Antibody variants against a pentapeptide repeat-containing protein

The target was a pentapeptide repeat-containing protein from Paenibacillaceae: MANRDVRLALWSGTNFTGRRILFRRGGVAVRDLGAFRFDNVLSSFRLRNVVQSSQVTLVLFSRINFQGSFRVFRGSQNVANLGNFNFNNVTSSFILVGRNLTNLEIALIQSTGRPPRDILIIRQ

The starting antibody Fv had a heavy chain (HC) and a light chain (LC), each numbered sequentially: VH: QVQLVQSGAEVKKPGASVKVSCKAFGYTFTSYHIHWVRQAPGQGLEWVGWIEPKRGDTNYAQKFQGRVTMTRDTSISTAYMELSRLRSDDTAVYYCARFDIEELRMDIWGQGTMVTVSS VL: DIQMTQSPSSVSASVGDRVTIACRASESISKHLNWYQQRPGKAPQLLIYAASTLASGVPSRFSGSGSGTDFTLTINSLQPEDFATYYCQQYAMVPLTFGGGTKLEIK

Here is the predicted structure of the unmutated complex.
């Protein structure tokens, strides 16, 4: 599975500035960015699948445990300013997976509070 | 062994409400969503909504929002669908179906409950 | 909402015939498509999932294909028990939506 091929870098400032945290070990679900002192500060990111560039999904959620409003980013990309998505300084949890994650699957995640079982790493 | 058994047929007047039950057997009730799908006589299938039985979370098709309420009683492994302010075009067979949230499919269906709204 | 359009709405065929049923989605759903079979007076039953994968116990004369917006169900060598109505259903997004159905009748 492509989950081990995904990479994510998160920044607290726009244009890839400020504090940075890296996720290099594949797909991950983070229930609470407060554990990284990153709650409500995420402003820019770099998202990659380093083997199959289109096979990656990042979902940012406005509340912990994958709740609230969300924004979906599919395929390898850089986002320099989450304000362009009305999501600057809003993110409290996220899901990163090395495949397409459908809007039905996102609705089921919010309904159950559980990330997909093919996520490699689940962080509190 | 795994099955969903629904309550019997109902005849209702316009403006009334109906509550259909769906009892689960042979599996862990709280591990699957229950979806409701209806079928008017001679017509196709129409998704009404779901309930997640552990938390009670629901999602309704917009068409039914405000008229449908889905509930459950986990102590007797039973889901319910209540439809209010009935109209003649609500005449249909109402199915409950177990939805496998991992495999994303309705794998077990109840036998259906005919609801007739007399005009 | 994603609209699912099936064609034809009905087909008459004989035992042993090959039948193909089409389903079109109003926008791309990748391979997130299920097919259900409904025999007269019975609840629907899952036939195919992920566009092309047969559900457990489904005979190999059934096959599904397609991706994106255009999908087909094919029945090779029709049997008497195959005279039923067939529904496609997308599972890419909420609300879940079904095609209008294709009724397969004996000629």
């Amino acid at each position: 599975m492509a989950n081990r091929d995904v990479r994510l870098a998160l920044w607290s400032g726009t244009n890839f500035t400020g504090r940075r945290i890296l996720f290099r070990r594949g797909g991950v679900a983070v229930r609470d960015l407060g554990a990284f002192r990153f709650d409500n500060v995420l402003s820019s990111f770099r998202l990659r699948n380093v083997v199959q560039s289109s096979q990656v999904t990042l979902v940012l959620f406005s509340r912990i445990n994958f709740q609230g409003s969300f924004r979906v980013f599919r395929g390898s990309q850089n986002v320099a300013n989450l304000g362009n998505f009305n999501f600057n300084n809003v993110t409290s949890s996220f899901i990163l997976v090395g495949r397409n994650l459908t809007n039905l699957e996102i609705a089921l995640i919010q309904s159950t509070g559980r990330p997909p079982r093919d996520i490699l790493i689940i962080r509190q | 062994q795994v099955q969903l058994v629904q309550s019997g047929a109902e005849v209702k007047k316009p403006g009334a409400s109906v509550k259909v039950s769906c009892k689960a057997f042979g599996y862990t009730f709280t591990s699957y969503h229950i979806h409701w799908v209806r079928q008017a006589p001679g017509q196709g299938l129409e998704w009404v909504g779901w309930i997640e039985p552990k938390r009670g979370d629901t999602n309704y098709a917009q068409k039914f929002q405000g008229r449908v309420t889905m509930t459950r009683d986990t102590s007797i492994s039973t889901a319910y669908m209540e439809l209010s302010r009935l109209r003649s075009d609500d005449t249909a067979v109402y199915y409950c179906a177990r939805f496998d949230i991992e495999e994303l499919r309705m794998d077990i269906w109840g036998q259906g409950t005919m609801v007739t709204v007399s005009s | 909402d994603i609209q699912m359009t099936q064609s034809p709405s009905s087909v008459s065929a004989s035992v042993g015939d090959r039948v193909t049923i089409a389903c079109r989605a109003s926008e791309s759903i990748s391979k997130h498509l299920n097919w259900y079979q409904q025999r007269p007076g019975k609840a629907p039953q899952l036939l195919i999932y992920a566009a092309s994968t047969l559900a457990s116990g489904v005979p190999s004369r059934f096959s599904g294909s397609g991706s994106g917006t255009d999908f087909t169900l094919t029945i090779n060598s029709l049997q008497p028990e195959d005279f039923a109505t067939y529904y496609c259903q997308q599972y890419a997004m909420v609300p879940l939506t079904f095609g209008g159905g294709t009724k397969l009748e004996i000629k």

None of these antibodies was made or assayed, so all structures and effects on binding are predictions.

LC Tyr91Val, in CDR-L3, was expected to lower affinity for the target sharply. In the parent sequence, meaning the best design so far, the tyrosine lay against Leu104 on a target helix. With valine, the antibody could not be placed reliably on the target. This interface may have depended on the broad nonpolar surface of the ring, and tyrosine was kept.

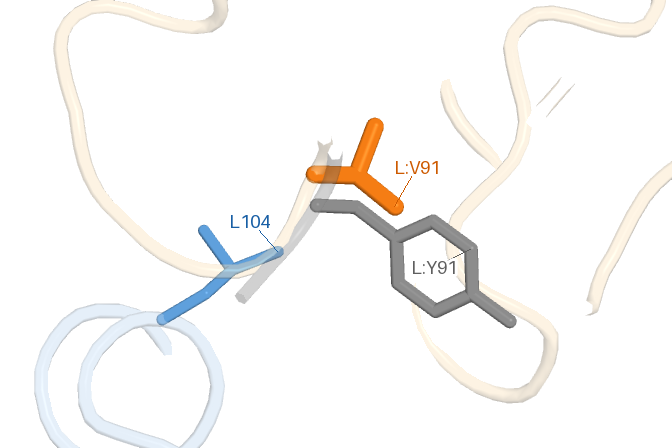
LC Tyr91Val is overlaid on the parent pose beside target Leu104, with the old side chain gray, the new one orange and the target blue. The close-ups each come from a single predicted structure, whose polar contacts are dashed; a bond that most other predictions lack is treated as absent in the text.

For the LC Met93Tyr variant, also in CDR-L3, we expected binding to be much weaker than that of the parent sequence. Methionine only grazed target Asn103 and Leu104, and the variant gave no dependable model of the complex. A rigid aromatic ring may have been harder to accommodate here than a flexible chain. Methionine stayed.

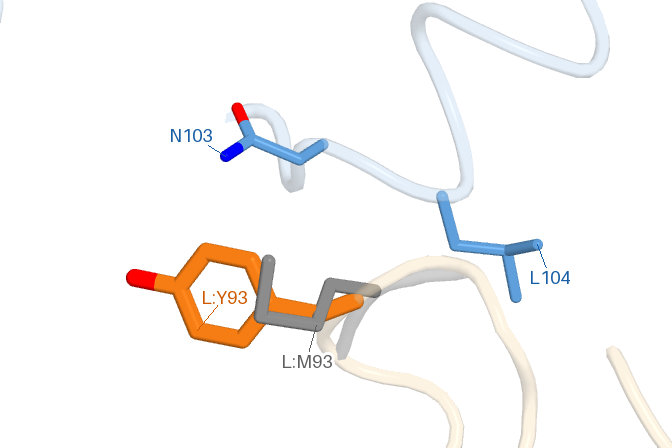
LC Met93Tyr is overlaid on the parent pose near target Asn103 and Leu104.

In the predictions, the LC Tyr91Trp variant seemed to bind far less strongly than the parent sequence. Whereas tyrosine had rested on target Leu104, tryptophan left the binding arrangement uncertain. Aromatic character alone was apparently insufficient, perhaps because the larger indole did not fit beside the leucine. The mutation was set aside.

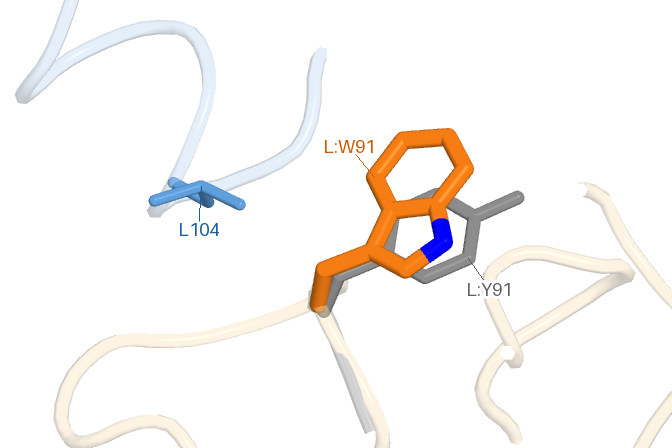
LC Tyr91Trp is shown with target Leu104.

All told, the HC Glu52Asn variant was predicted to bind the target much more strongly. This CDR-H2 glutamate had made only marginal contact with target Ser111 and Thr112, at the end of the helix. Asparagine formed hydrogen bonds to both the backbone and the side chain of Ser111, while nearby HC Arg55 shifted its packing from target Thr112 to Ser111. An amide can donate a hydrogen bond to a backbone carbonyl, which a charged carboxylate cannot, and such carbonyls are often free where a helix ends. That probably explained the gain. HC Asn52 became part of the parent sequence.

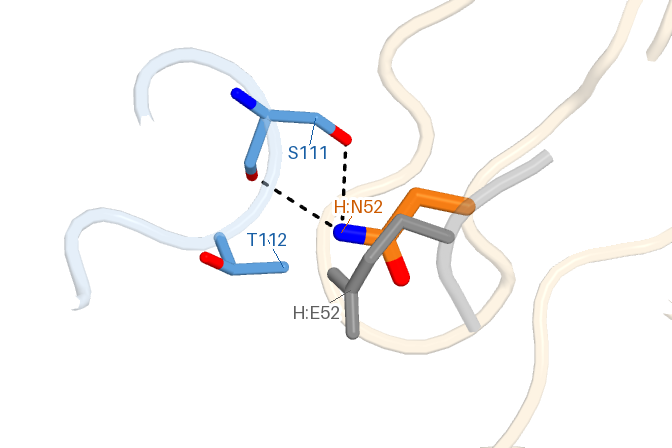
HC Glu52Asn is shown with target Ser111 and Thr112.

HC Asp57Asn, in the same loop, was flagged by the predictions as a possible affinity gain. Aspartate had packed against target Ser111 and hydrogen-bonded to its side chain, whereas asparagine bonded to its backbone as well as its side chain. HC Trp50 came into contact with that serine, although HC Asn52 lost its bond to the hydroxyl and HC Arg55 lost its packing there. Again, a neutral amide appeared to suit the helix end better than an acid. The mutation was carried forward alongside HC Glu52Asn.

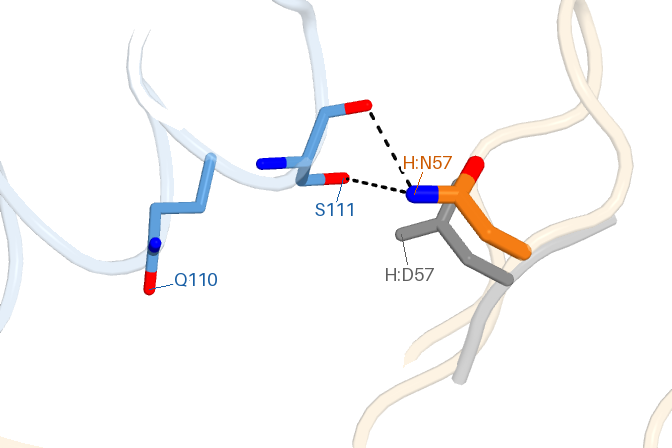
HC Asp57Asn is shown with target Gln110 and Ser111.

LC Tyr91Val was then assessed in this updated parent sequence, and its computed effect on binding was inconsequential. Valine packed against target Leu104 as tyrosine had, and HC Ile101 gained contact with target Leu108. The same mutation had been very damaging in the starting design, so the improved CDR-H2 contacts plausibly let the interface tolerate a smaller side chain here. The effect of a mutation can depend on the rest of the sequence. With no gain in prospect, tyrosine was retained.

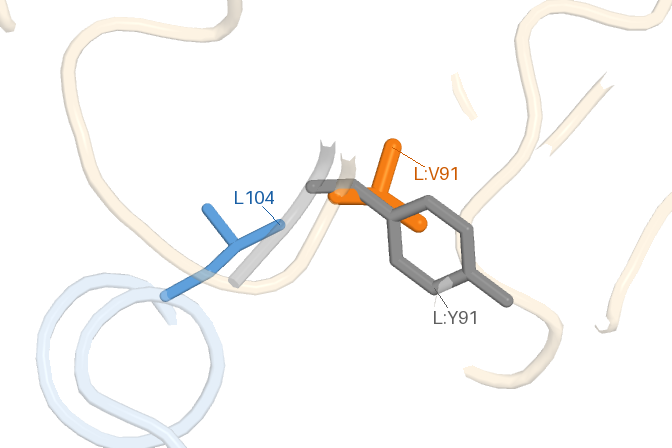
LC Tyr91Val is shown with target Leu104.

HC Glu102Asp, in CDR-H3, was expected to leave affinity essentially intact. Glutamate lay against Arg117 in a target loop and formed a salt bridge with it. The shorter aspartate preserved both interactions and added a salt bridge to target Arg114. Exposed ion pairs often contribute little because water competes for both partners, which may be why the addition brought no advantage. The parent sequence kept glutamate.

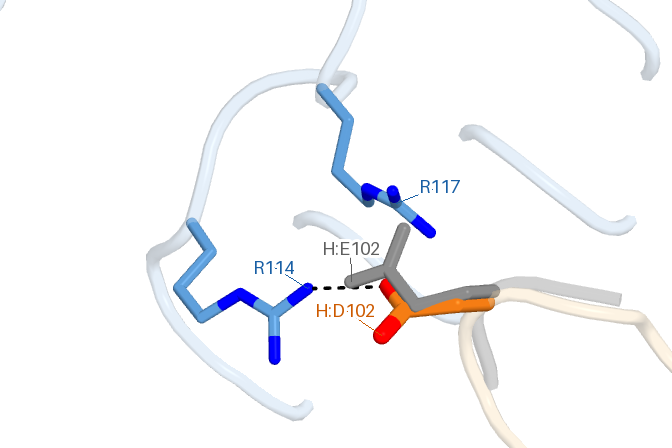
HC Glu102Asp is shown with target Arg114 and Arg117.

For the neighboring HC Ile101Glu mutation, we expected weaker binding than with the parent sequence. Isoleucine sat at the fringe of target Leu108, Thr112 and Arg114. Glutamate packed against Leu108 and formed a salt bridge with Arg114, so the contacts alone did not explain the loss. One possibility was that stripping water from a carboxylate beside a leucine cost more than the ion pair returned. The mutation was dropped.

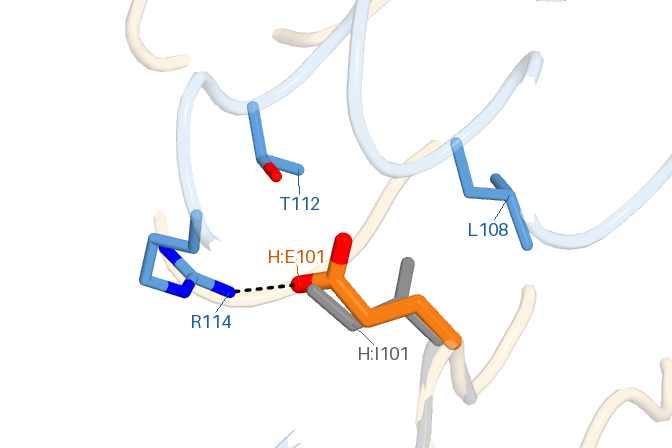
HC Ile101Glu is shown with target Leu108, Thr112 and Arg114.

As modelled, the HC Ile101Val variant seemed to bind about as strongly as the parent sequence. Valine still brushed target Leu108 and Arg114, losing only the faint contact with Thr112. Taken with the glutamate result, this suggested that a nonpolar side chain suited the position and that a small change in its size mattered little. Isoleucine remained.

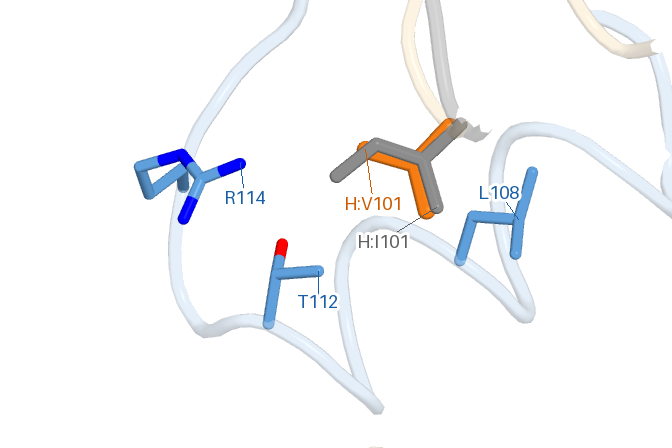
HC Ile101Val is shown with target Leu108, Thr112 and Arg114.

Overall, the HC Trp50Val variant was predicted to bind far more weakly. This CDR-H2 tryptophan stretched across target Leu104, Ala107, Leu108 and Ser111, which lined one face of the helix. With valine in its place, no convincing bound structure emerged. A small branched side chain presumably could not cover successive helical turns as the indole had, even though it was hydrophobic. Tryptophan was kept.

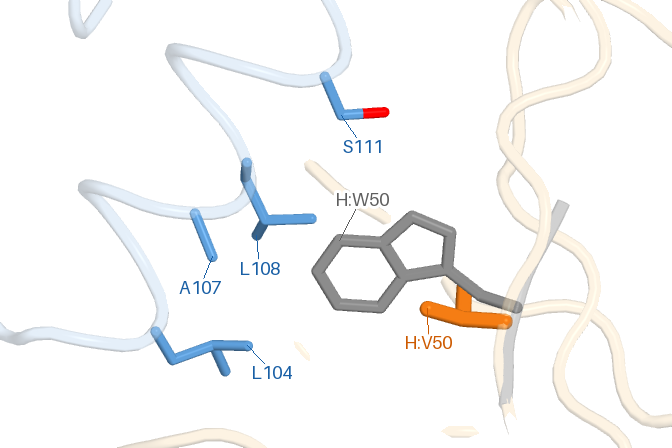
HC Trp50Val is overlaid on the parent pose with target Leu104, Ala107, Leu108 and Ser111.

The predictions flagged LC Ala92His, in CDR-L3, as a possible affinity loss. Alanine used its backbone to hydrogen-bond to the backbones of target Asn103 and Leu104, at the start of the helix. Histidine kept only the bond to Leu104 and leaned on target Thr102, which LC His32 in CDR-L1 no longer packed against. The ring seemed to take over a neighbor's contact while disturbing the backbone pairing, and it was not adopted.

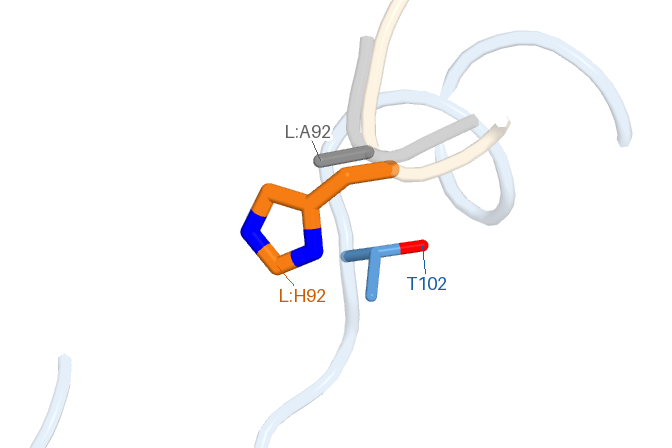
LC Ala92His is shown with target Thr102.

When the HC His33Phe variant was assessed, the computed effect on binding was detrimental. This CDR-H1 histidine formed a hydrogen bond to target Ser111. Phenylalanine, with no polar atom on its ring, instead packed against target Leu108, Ser111 and Thr112. HC Asn57 gained packing with target Ser111 and HC Ile101 with target Leu108, while HC Trp50 lost its contact with the serine. The added packing apparently did not make up for what was lost, and histidine stayed.

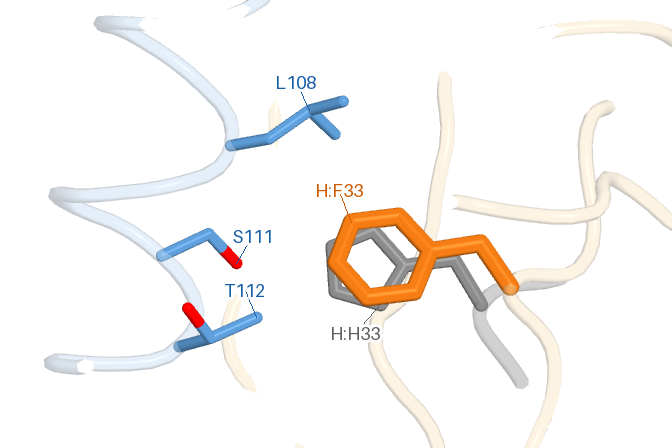
HC His33Phe is shown with target Leu108, Ser111 and Thr112.

HC His33Tyr was expected to lower affinity greatly. Tyrosine covered the same target residues as phenylalanine and, like histidine, hydrogen-bonded to target Ser111. However, HC Asn52 lost its bond to the backbone of that serine. Offering a hydrogen bond was therefore not enough. Both replacements were larger than histidine, which suggested that only a compact ring fitted without unsettling the nearby CDR-H2 contacts. The parent sequence was unchanged.

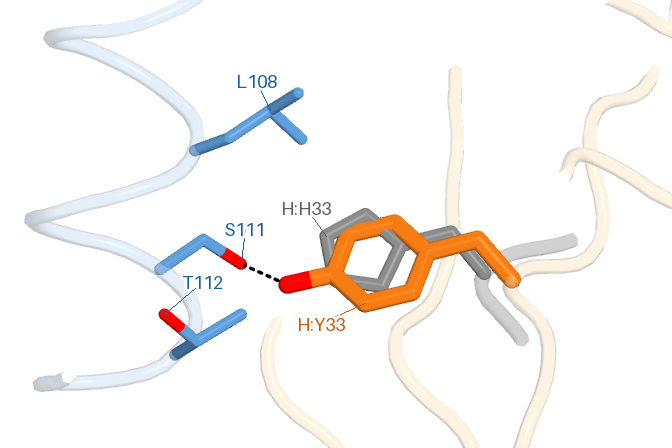
HC His33Tyr is shown with target Leu108, Ser111 and Thr112.

For the HC Leu104Asn variant, in CDR-H3, we expected binding to fall below that of the parent sequence. The antibody's leucine had rested against target Glu105, whereas asparagine contacted the target's own Leu104. A leucine can pack along the methylene groups of a glutamate, and exchanging that for a polar amide beside a hydrophobic side chain was probably a poor trade. The mutation was not carried forward.

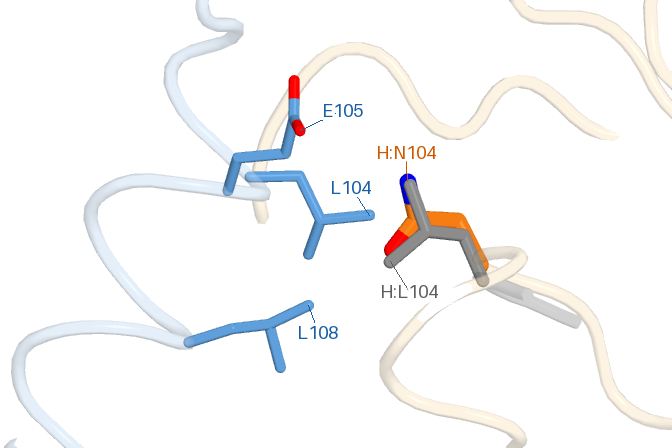
HC Leu104Asn is shown with target Leu104, Glu105 and Leu108.

The LC Ala92Thr variant appeared, by prediction, to bind about as well as the parent sequence. Threonine preserved the backbone hydrogen bonds that alanine made to target Asn103 and Leu104. Set beside the histidine result, this implied that the position could accept a modestly larger side chain as long as the backbone pairing survived. Alanine was retained.

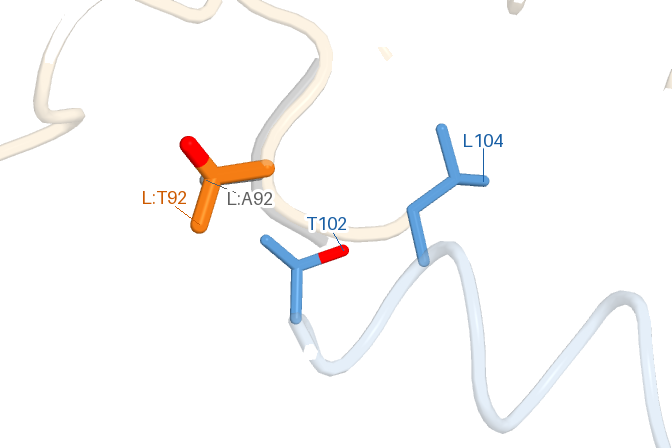
LC Ala92Thr is shown with target Thr102 and Leu104.

On balance, the LC Leu96Pro variant, in CDR-L3, was predicted to bind more weakly. Proline contacted target Leu104 as leucine had, and LC Val94 joined it there, but HC Trp50 lost its packing against target Ser111. Proline restricts the backbone and may have reshaped the loop enough to shift the helix against the heavy chain, though the contacts did not settle the cause. Leucine was kept.

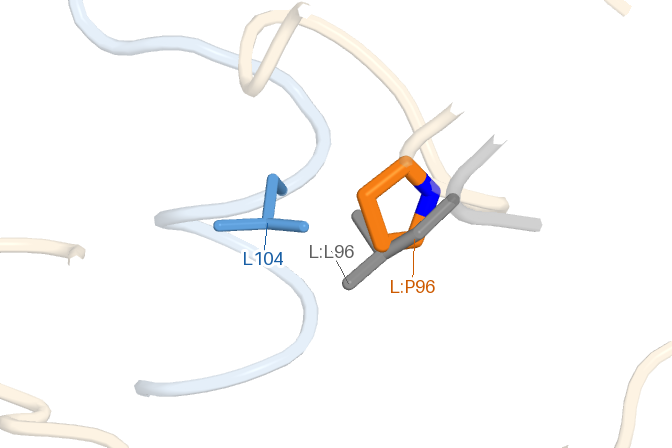
LC Leu96Pro is shown with target Leu104.

The best design overall carried HC Glu52Asn and HC Asp57Asn, had a confidently modelled interface, and was predicted to bind far more strongly than the starting antibody: VH: QVQLVQSGAEVKKPGASVKVSCKAFGYTFTSYHIHWVRQAPGQGLEWVGWINPKRGNTNYAQKFQGRVTMTRDTSISTAYMELSRLRSDDTAVYYCARFDIEELRMDIWGQGTMVTVSS VL: DIQMTQSPSSVSASVGDRVTIACRASESISKHLNWYQQRPGKAPQLLIYAASTLASGVPSRFSGSGSGTDFTLTINSLQPEDFATYYCQQYAMVPLTFGGGTKLEIK

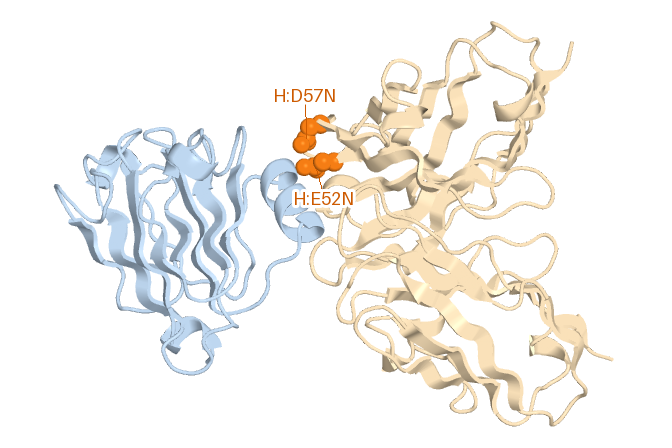
The final complex is shown with the target pale blue, the antibody pale orange and the side chains that differ from the start as orange spheres.

Taken together, the predictions favored a binder that covered the hydrophobic face of the target helix from Asn103 to Thr112 and made hydrogen bonds at both ends. Along that face, they favored a broad aromatic side chain at HC 50, with LC Tyr91 and LC Leu96 against target Leu104, and HC Leu104 against target Glu105. HC Phe99 covered target Leu108 but was never varied. Around target Ser111, the preference was for neutral amides at HC 52 and HC 57 and a compact histidine at HC 33, with the unvaried HC Arg55 bonding to the backbone of target Thr112. At the other end, alanine or threonine at LC 92 preserved the backbone pairing. Beyond the helix, either acidic residue at HC 102 paired with target Arg117.

The predictions disfavored acids at HC 52, HC 57 and HC 101, larger rings at HC 33 and LC 91, histidine at LC 92 and tyrosine at LC 93. They also went against valine at HC 50, asparagine at HC 104 and proline at LC 96, while valine at LC 91 was tolerated only in the design with the CDR-H2 asparagines. Extra contacts were no guarantee of better predicted binding, especially when existing hydrogen bonds to the helix were lost.